Recognition of a MutS-like N-terminal domain by an antibody Fv

The starting design is an antibody Fv that sits across the strands and neighboring loops of its target, the MutS-like N-terminal domain-containing DNA mismatch repair protein from Chitinophagaceae. All structures and binding effects described here are computed, and however reasonable they look, none has been measured.

Target: MSELLKQYKAIKEKYMDAILLFRVGDFYESFDEDAKTVSRCAGIILNDAKRRHAIQYCASLPANTLDTVLRKLVNAGYRVAICEQLEDPKSTKGLARRGVTGLLKPS

Starting design: VH: EVQLVESGGGLVKPGGSLRLSCAASGYSIVIYFAHWVRQAPGKGLEWIGYIFANLDYAHYNEKFKTRFTISVDKAKNSAYLQMNSLRAEDTAVYYCTRLLLVIYGFDYWGQGTLVTVSS VL: DIQMTQSPSSLSASVGDRVTITCRASEDIDDLLAWYQQKPGKVPKLLIYDADSLDTGVPSRFSGTGSGTDYTLTISSLQPEDVATYFCQQFYSSPYTFGQGTKLEIK

Folding the sequences together gives this model.
């Protein structure tokens, strides 16, 4: 499993009750059950990852389309956690630290 | 079997236009990001841009943004590269390729189509 | 734009040699790096994605390592069929730039 996907899994464990939109470069990614929900609610094509890195499904969106997708998910009644790539001047591993910077709840 | 087949290359004069086609088979083109990459003869590779058919969204290398347009025809399972105001430095083999996620890279490439821009 | 600098630009080695090719990014690319092989007269072929994962059907003598800005492609025991130009590419931020290539020849 890639270091990036290990980071995803670790963060997702803390947000099992939310759809996790995980920042990777210029994109937000969602995986497996979250990807199915994103696909159904926001009309993003659900991709078969063919179990690459222990992932069965994915849904990917360019980062600048986030607001549109986010509105659709929250309006459908889902909690959504937005995971961003954080600047960390102390990082020595080359993999950027990520953290959830937004948690949106239906009201 | 996954295949990407480019066509539409040829000889064109400076200032001219050309439309390249990329026909996908073995998968639906809307599932992946369709990308264009070029390689000048004896040179390296240069990324041009992509189209995300799901949201009808194209994104470009700024170098090409004003002259090149990427589009998709879902019914023909094809992507297109419209090139305008061509210059001699645009002479290259043009490849289409696909991307699922940025972590997976470009896993299938077409055979390429040669564009020659010359007087 | 993120510049990708490969080293060396060309090299010659004998069958059985360990070959190392490096790729340096002008900024941290979060392991979002792929390696491609282009044999003479052929199209590029994916070797390694996500810095260290082998694509399907790639011989195990190929490996990728690195993080942050410094990445390495290694051929543990050079074979005659490995004569090619090798390219790295970053997927962290558009434009998704390639290294200038490394031409590998057999002595």

Numbering runs sequentially along each chain rather than by an antibody scheme. Binder residues are labelled heavy or light, and all others belong to the target.

Heavy CDR-H1 and CDR-H2 cover target Phe27, the Ser60–Pro62 strand and the Ile44–Asn47 loop, while CDR-H3 reaches Val24, Glu29, Arg52 and Cys58. The light chain hydrogen-bonds to Asp26 and forms a salt bridge with Arg98. Each mutant is made from, and compared with, the working design, meaning the best one so far.

1. Heavy Val102→Pro ranks worse. Both side chains rest against target Val24 and Phe27 from CDR-H3, so the contacts do not explain the loss. Proline may restrict the loop backbone unfavorably at this point.

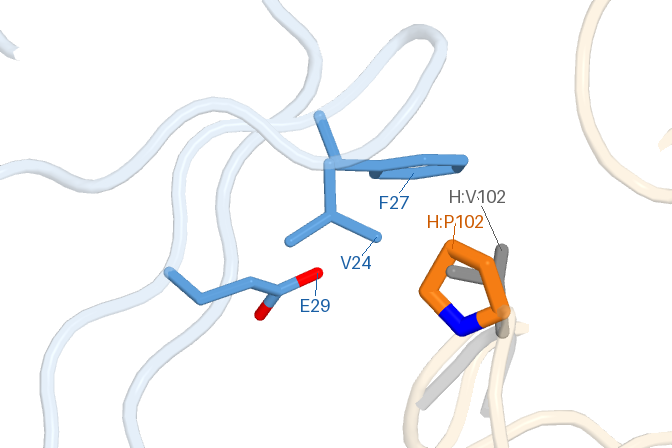
Heavy Val102→Pro beside target Val24, Phe27 and Glu29, with the old side chain gray, the new one orange and target residues blue, as in all close-ups. Dashes in these pictures mark polar contacts in a single prediction; some don't hold up in repeat predictions, and the text doesn't count them.

2. Heavy Leu55→Ile/light Leu32→Val is far less likely to bind, by the model. Heavy Leu55 in CDR-H2 lies against Ile44 and Thr65, and light Leu32 in CDR-L1 against Val24, but the mutant cannot be placed reliably. Both replacements branch close to the backbone and may fit these patches poorly, though either could be responsible.

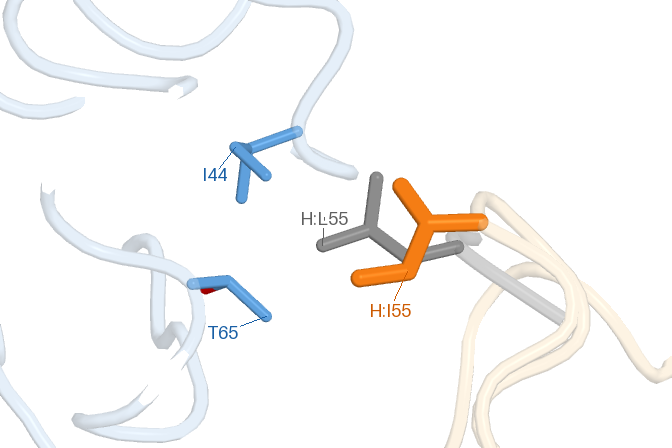
Heavy Leu55→Ile with target Ile44 and Thr65.

3. With heavy Phe33→Tyr, the modelled interface improves. This CDR-H1 ring still packs against Phe27, Ser60 and Pro62, and the residue now hydrogen-bonds to the Ser60 side chain and the backbone of Ser60 and Leu61. The added hydroxyl appears to satisfy polar groups along the strand without sacrificing packing. The mutant becomes the working design.

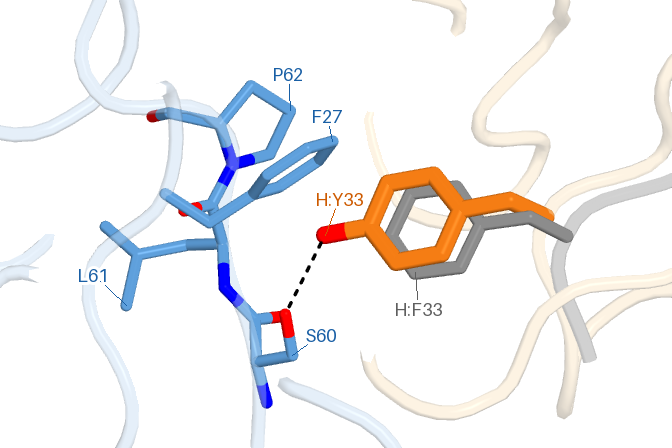
Heavy Phe33→Tyr with target Phe27, Ser60, Leu61 and Pro62.

4. Heavy Tyr108→Leu is computed to be unfavorable. Neither residue keeps lasting contact with the target from the base of CDR-H3. Any cause is probably indirect, such as weaker support for the loop.

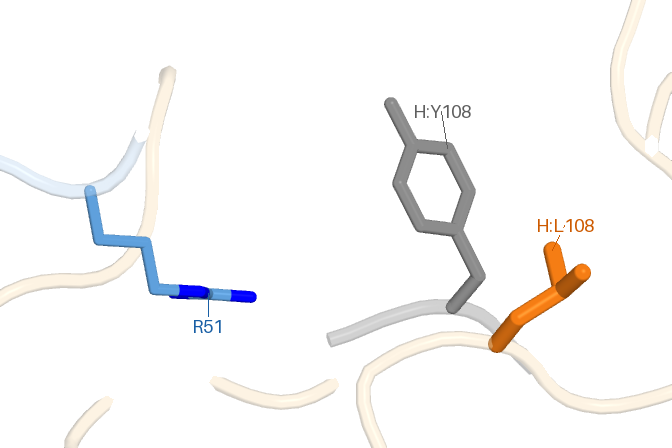
Heavy Tyr108→Leu with target Arg51.

5. Heavy Leu101→Met/light Leu32→Asn ranks far worse. In the working design, heavy Leu101 in CDR-H3 meets Glu29 and Cys58, and light Leu32 covers Leu4 and Val24. The mutant has no dependable binding mode. A polar amide plausibly suits that hydrophobic patch badly, but its effect cannot be separated from the methionine's.

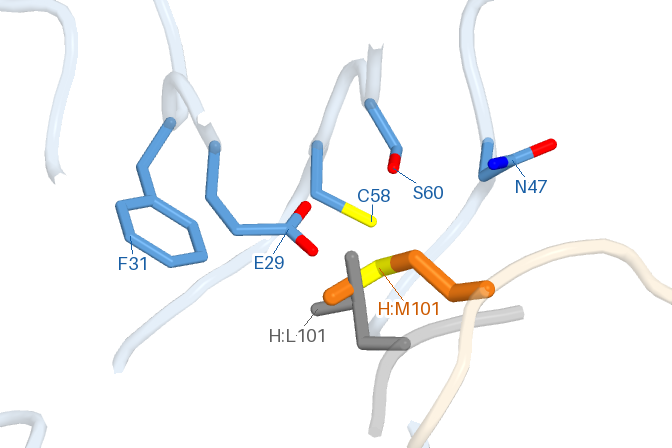
Heavy Leu101→Met with target Glu29, Phe31, Asn47, Cys58 and Ser60.

6. The modelled interface deteriorates sharply with heavy Tyr104→Phe/light Tyr96→Lys. In CDR-H3, phenylalanine touches Ala49 and Arg52 but loses tyrosine's hydrogen bond to the Arg52 backbone. In CDR-L3, lysine replaces a hydrogen bond to Asp26 with a salt bridge, and light Tyr92 and Ser94 gain bonds to that same aspartate. These gains evidently do not compensate, perhaps because lysine is costly to strip of water, although neither change is tested alone.

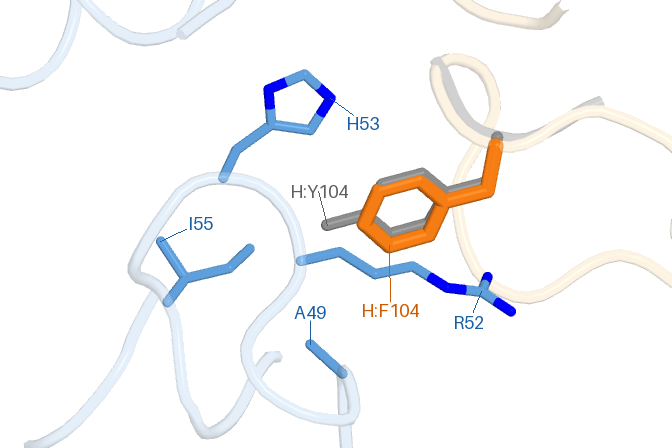
Heavy Tyr104→Phe with target Ala49, Arg52, His53 and Ile55.

7. Heavy Leu101→Tyr/light Asp30→Trp is computed to be strongly unfavorable. The tyrosine adds a hydrogen bond to Glu29 and contact with Ser60, while the CDR-L1 tryptophan exchanges a salt bridge with Arg98 for packing on Leu4, Leu95 and Ala96. The Fv shifts, and light Asp50 pairs with Arg52, but heavy Tyr33 loses hydrogen bonds to Ser60 and Leu61. The added bulk seems to win local contacts at the expense of established ones.

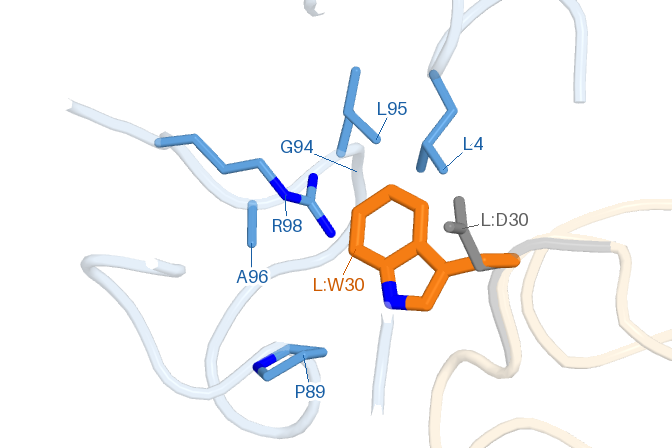
Light Asp30→Trp with target Leu4, Pro89, Gly94, Leu95, Ala96 and Arg98, the old binder laid onto the new pose.

8. Heavy Asn54→Gln/heavy Leu101→Pro is more likely to bind, by the model. The longer CDR-H2 amide moves its hydrogen bond from the Gly43 backbone to that of Ile45, and also leans on Ile45. Proline leaves Glu29 and Cys58 for Phe27 and Ser60, while heavy Val102 picks up Arg52 and Cys58 and heavy Tyr104 reaches Val24. Better reach and a reshaped CDR-H3 may together outweigh heavy Tyr33's lost contacts with Ser60. Both changes enter the working design, their separate contributions unknown.

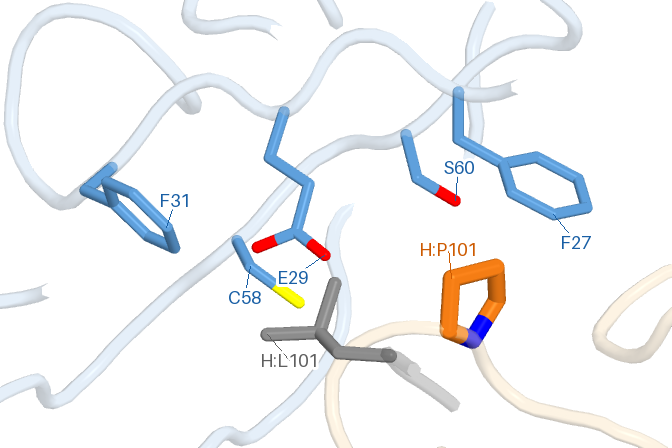
Heavy Leu101→Pro with target Phe27, Glu29, Phe31, Cys58 and Ser60.

9. Heavy Tyr33→Lys makes binding much less likely in the model. Tyrosine lies against Phe27 and Pro62, whereas the lysine mutant finds no convincing position on the target. A flexible, charged chain is probably a poor substitute for a flat ring between these nonpolar residues.

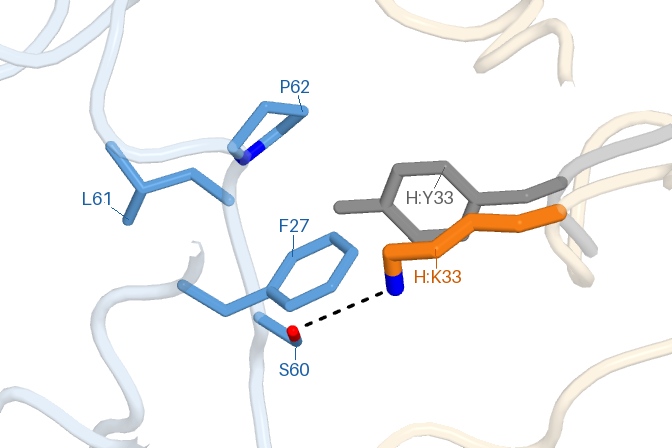
Heavy Tyr33→Lys with target Phe27, Ser60, Leu61 and Pro62.

10. Heavy Phe52→Leu ranks much worse. The CDR-H2 phenylalanine spans Ile44 and Pro62, but leucine reaches only Pro62, and heavy Pro101 trades Phe27 for Asn47. Hydrophobic character alone seems insufficient where the breadth of a ring links two parts of the target.

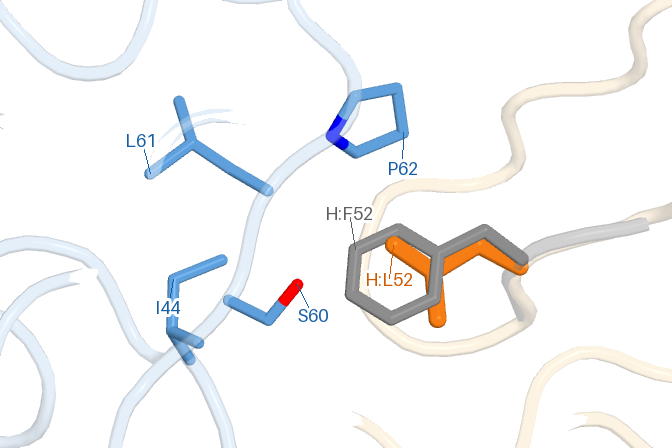
Heavy Phe52→Leu with target Ile44, Ser60, Leu61 and Pro62.

11. Under heavy Gln54→Tyr/light Asp50→Phe, the modelled interface deteriorates greatly. The tyrosine gives up Ile45 to bond with the Gly43 backbone and rest on Gly43 and Ile44. The CDR-L2 phenylalanine keeps Met1 and adds Leu4, but forfeits the salt bridge to Arg52. Heavy Tyr33 regains a bond to the Ser60 backbone, while heavy Pro101 loses Phe27 and light Tyr92 loses Gly25. The missing charge pair and disturbed packing could both contribute.

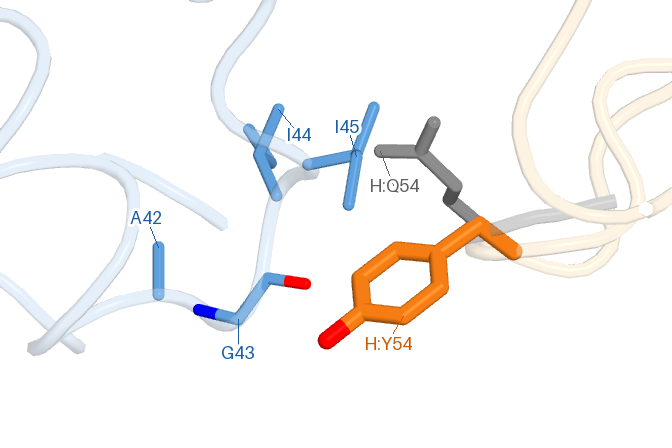
Heavy Gln54→Tyr with target Ala42, Gly43, Ile44 and Ile45.

12. Heavy Leu100→Glu is computed to be favorable. Leucine touches Asn47 from CDR-H3, yet glutamate makes no persistent target contact. Elsewhere, heavy Tyr33 recovers its packing on Ser60 and its hydrogen bonds to Ser60 and the Leu61 backbone, though heavy Pro101 leaves Phe27. The benefit may therefore be indirect, through better seating of heavy Tyr33. The glutamate is carried forward in the working design.

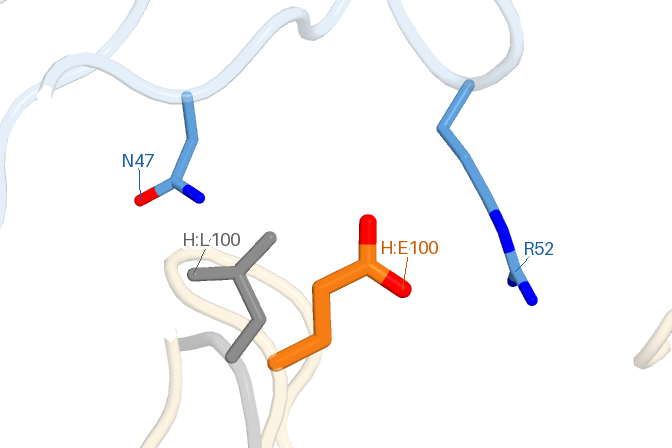
Heavy Leu100→Glu with target Asn47 and Arg52.

13. Light Tyr49→Phe ranks about the same. This framework tyrosine only grazes Arg52, and phenylalanine similarly brushes Arg51. Light Asp28 loses its packing and salt bridge with Lys90 at no evident cost. The hydroxyl appears dispensable, and the working design stays as it is.

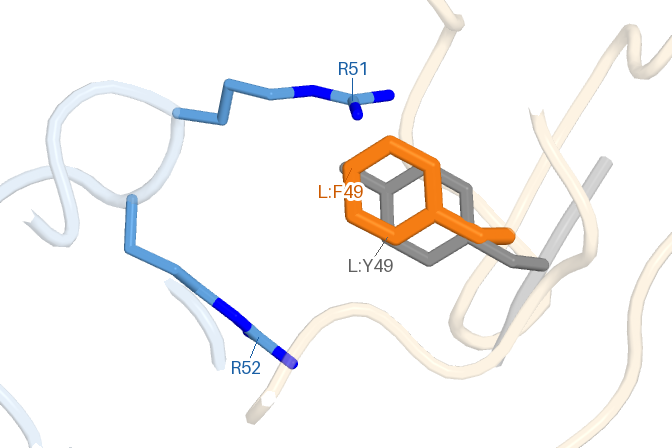
Light Tyr49→Phe with target Arg51 and Arg52.

14. Light Tyr49→His leaves the modelled interface about as good as before. The smaller, more polar ring skims Arg51 and Arg52, and light Asp28 no longer packs against Lys90. The position seems too peripheral to distinguish among these rings, and tyrosine is retained.

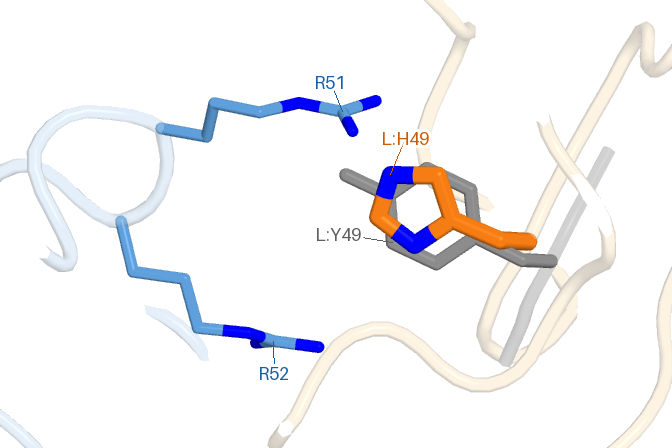
Light Tyr49→His with target Arg51 and Arg52.

15. Heavy Tyr33→Gly/heavy Tyr50→Asp is far less likely to bind, by the model. Heavy Tyr33 holds Phe27 and the Ser60–Pro62 strand, and heavy Tyr50 in CDR-H2 also covers Pro62. Without them, no credible complex emerges. Removing both rings probably leaves a cavity and an unpaired charge beside a nonpolar surface.

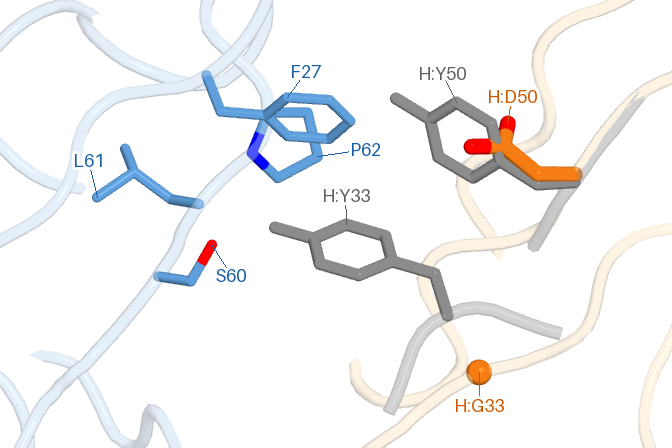
Heavy Tyr33→Gly/heavy Tyr50→Asp with target Phe27, Ser60, Leu61 and Pro62, the mutant laid onto the earlier design's pose.

16. Heavy Leu99→Ile ranks worse. Leucine reaches Phe27 from CDR-H3, while its isomer holds no steady contact. Heavy Tyr50 gains Phe27 and heavy Phe52 gains Ile44, but heavy Tyr33 stops packing on Ser60. Branching nearer the backbone seems to withdraw the side chain from its partner.

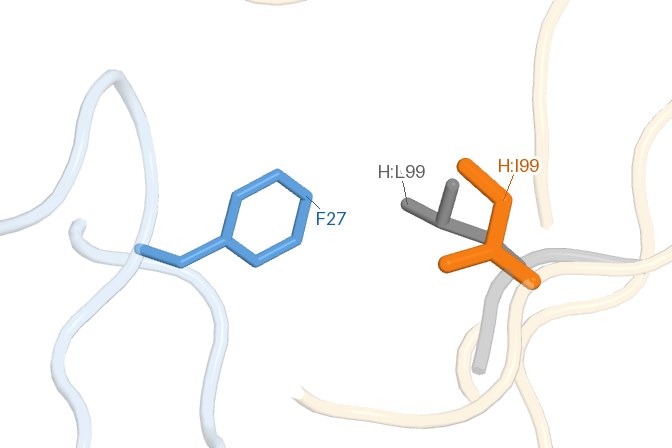
Heavy Leu99→Ile with target Phe27.

The best design overall is mutant 12, which carries heavy Phe33→Tyr/Asn54→Gln/Leu100→Glu/Leu101→Pro and the original light chain. It ranks far better than the start, and its interface is predicted with confidence.

Final design: VH: EVQLVESGGGLVKPGGSLRLSCAASGYSIVIYYAHWVRQAPGKGLEWIGYIFAQLDYAHYNEKFKTRFTISVDKAKNSAYLQMNSLRAEDTAVYYCTRLEPVIYGFDYWGQGTLVTVSS VL: DIQMTQSPSSLSASVGDRVTITCRASEDIDDLLAWYQQKPGKVPKLLIYDADSLDTGVPSRFSGTGSGTDYTLTISSLQPEDVATYFCQQFYSSPYTFGQGTKLEIK

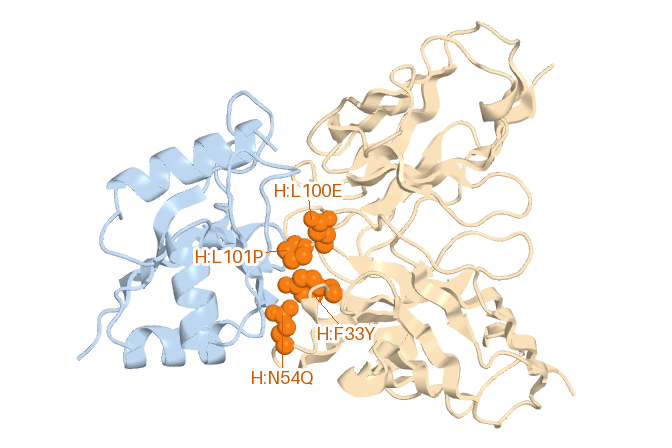
The whole final complex, with the target pale blue, the binder pale orange and side chains that differ from the start as orange spheres.

The predictions favor an aromatic cover over target Phe27 and the Ser60–Pro62 strand. Heavy position 33 does best with tyrosine, which combines packing with hydrogen bonds, supported by heavy Phe52 and, less certainly, heavy Tyr50. In CDR-H3, the model prefers heavy Leu99 against Phe27, valine over proline at heavy 102 and tyrosine over leucine at heavy 108. It also favors heavy Glu100, which needs no direct partner, and heavy Gln54 and Pro101 as a pair.

Around this core, the favored design keeps heavy Leu55 on Ile44 and Thr65, light Leu32 on Val24, heavy Tyr104 bonded to Glu29, light Tyr96 bonded to Asp26 and light Asp30 paired with Arg98. These positions change only in pairs, so their individual importance is uncertain, whereas light 49 tolerates each ring tried. The predictions argue against shrinking the central rings, placing charge on the Phe27–Pro62 patch, swapping contact leucines for side chains that branch nearer the backbone, and trading the light chain's salt-bridging aspartates for bulky aromatics.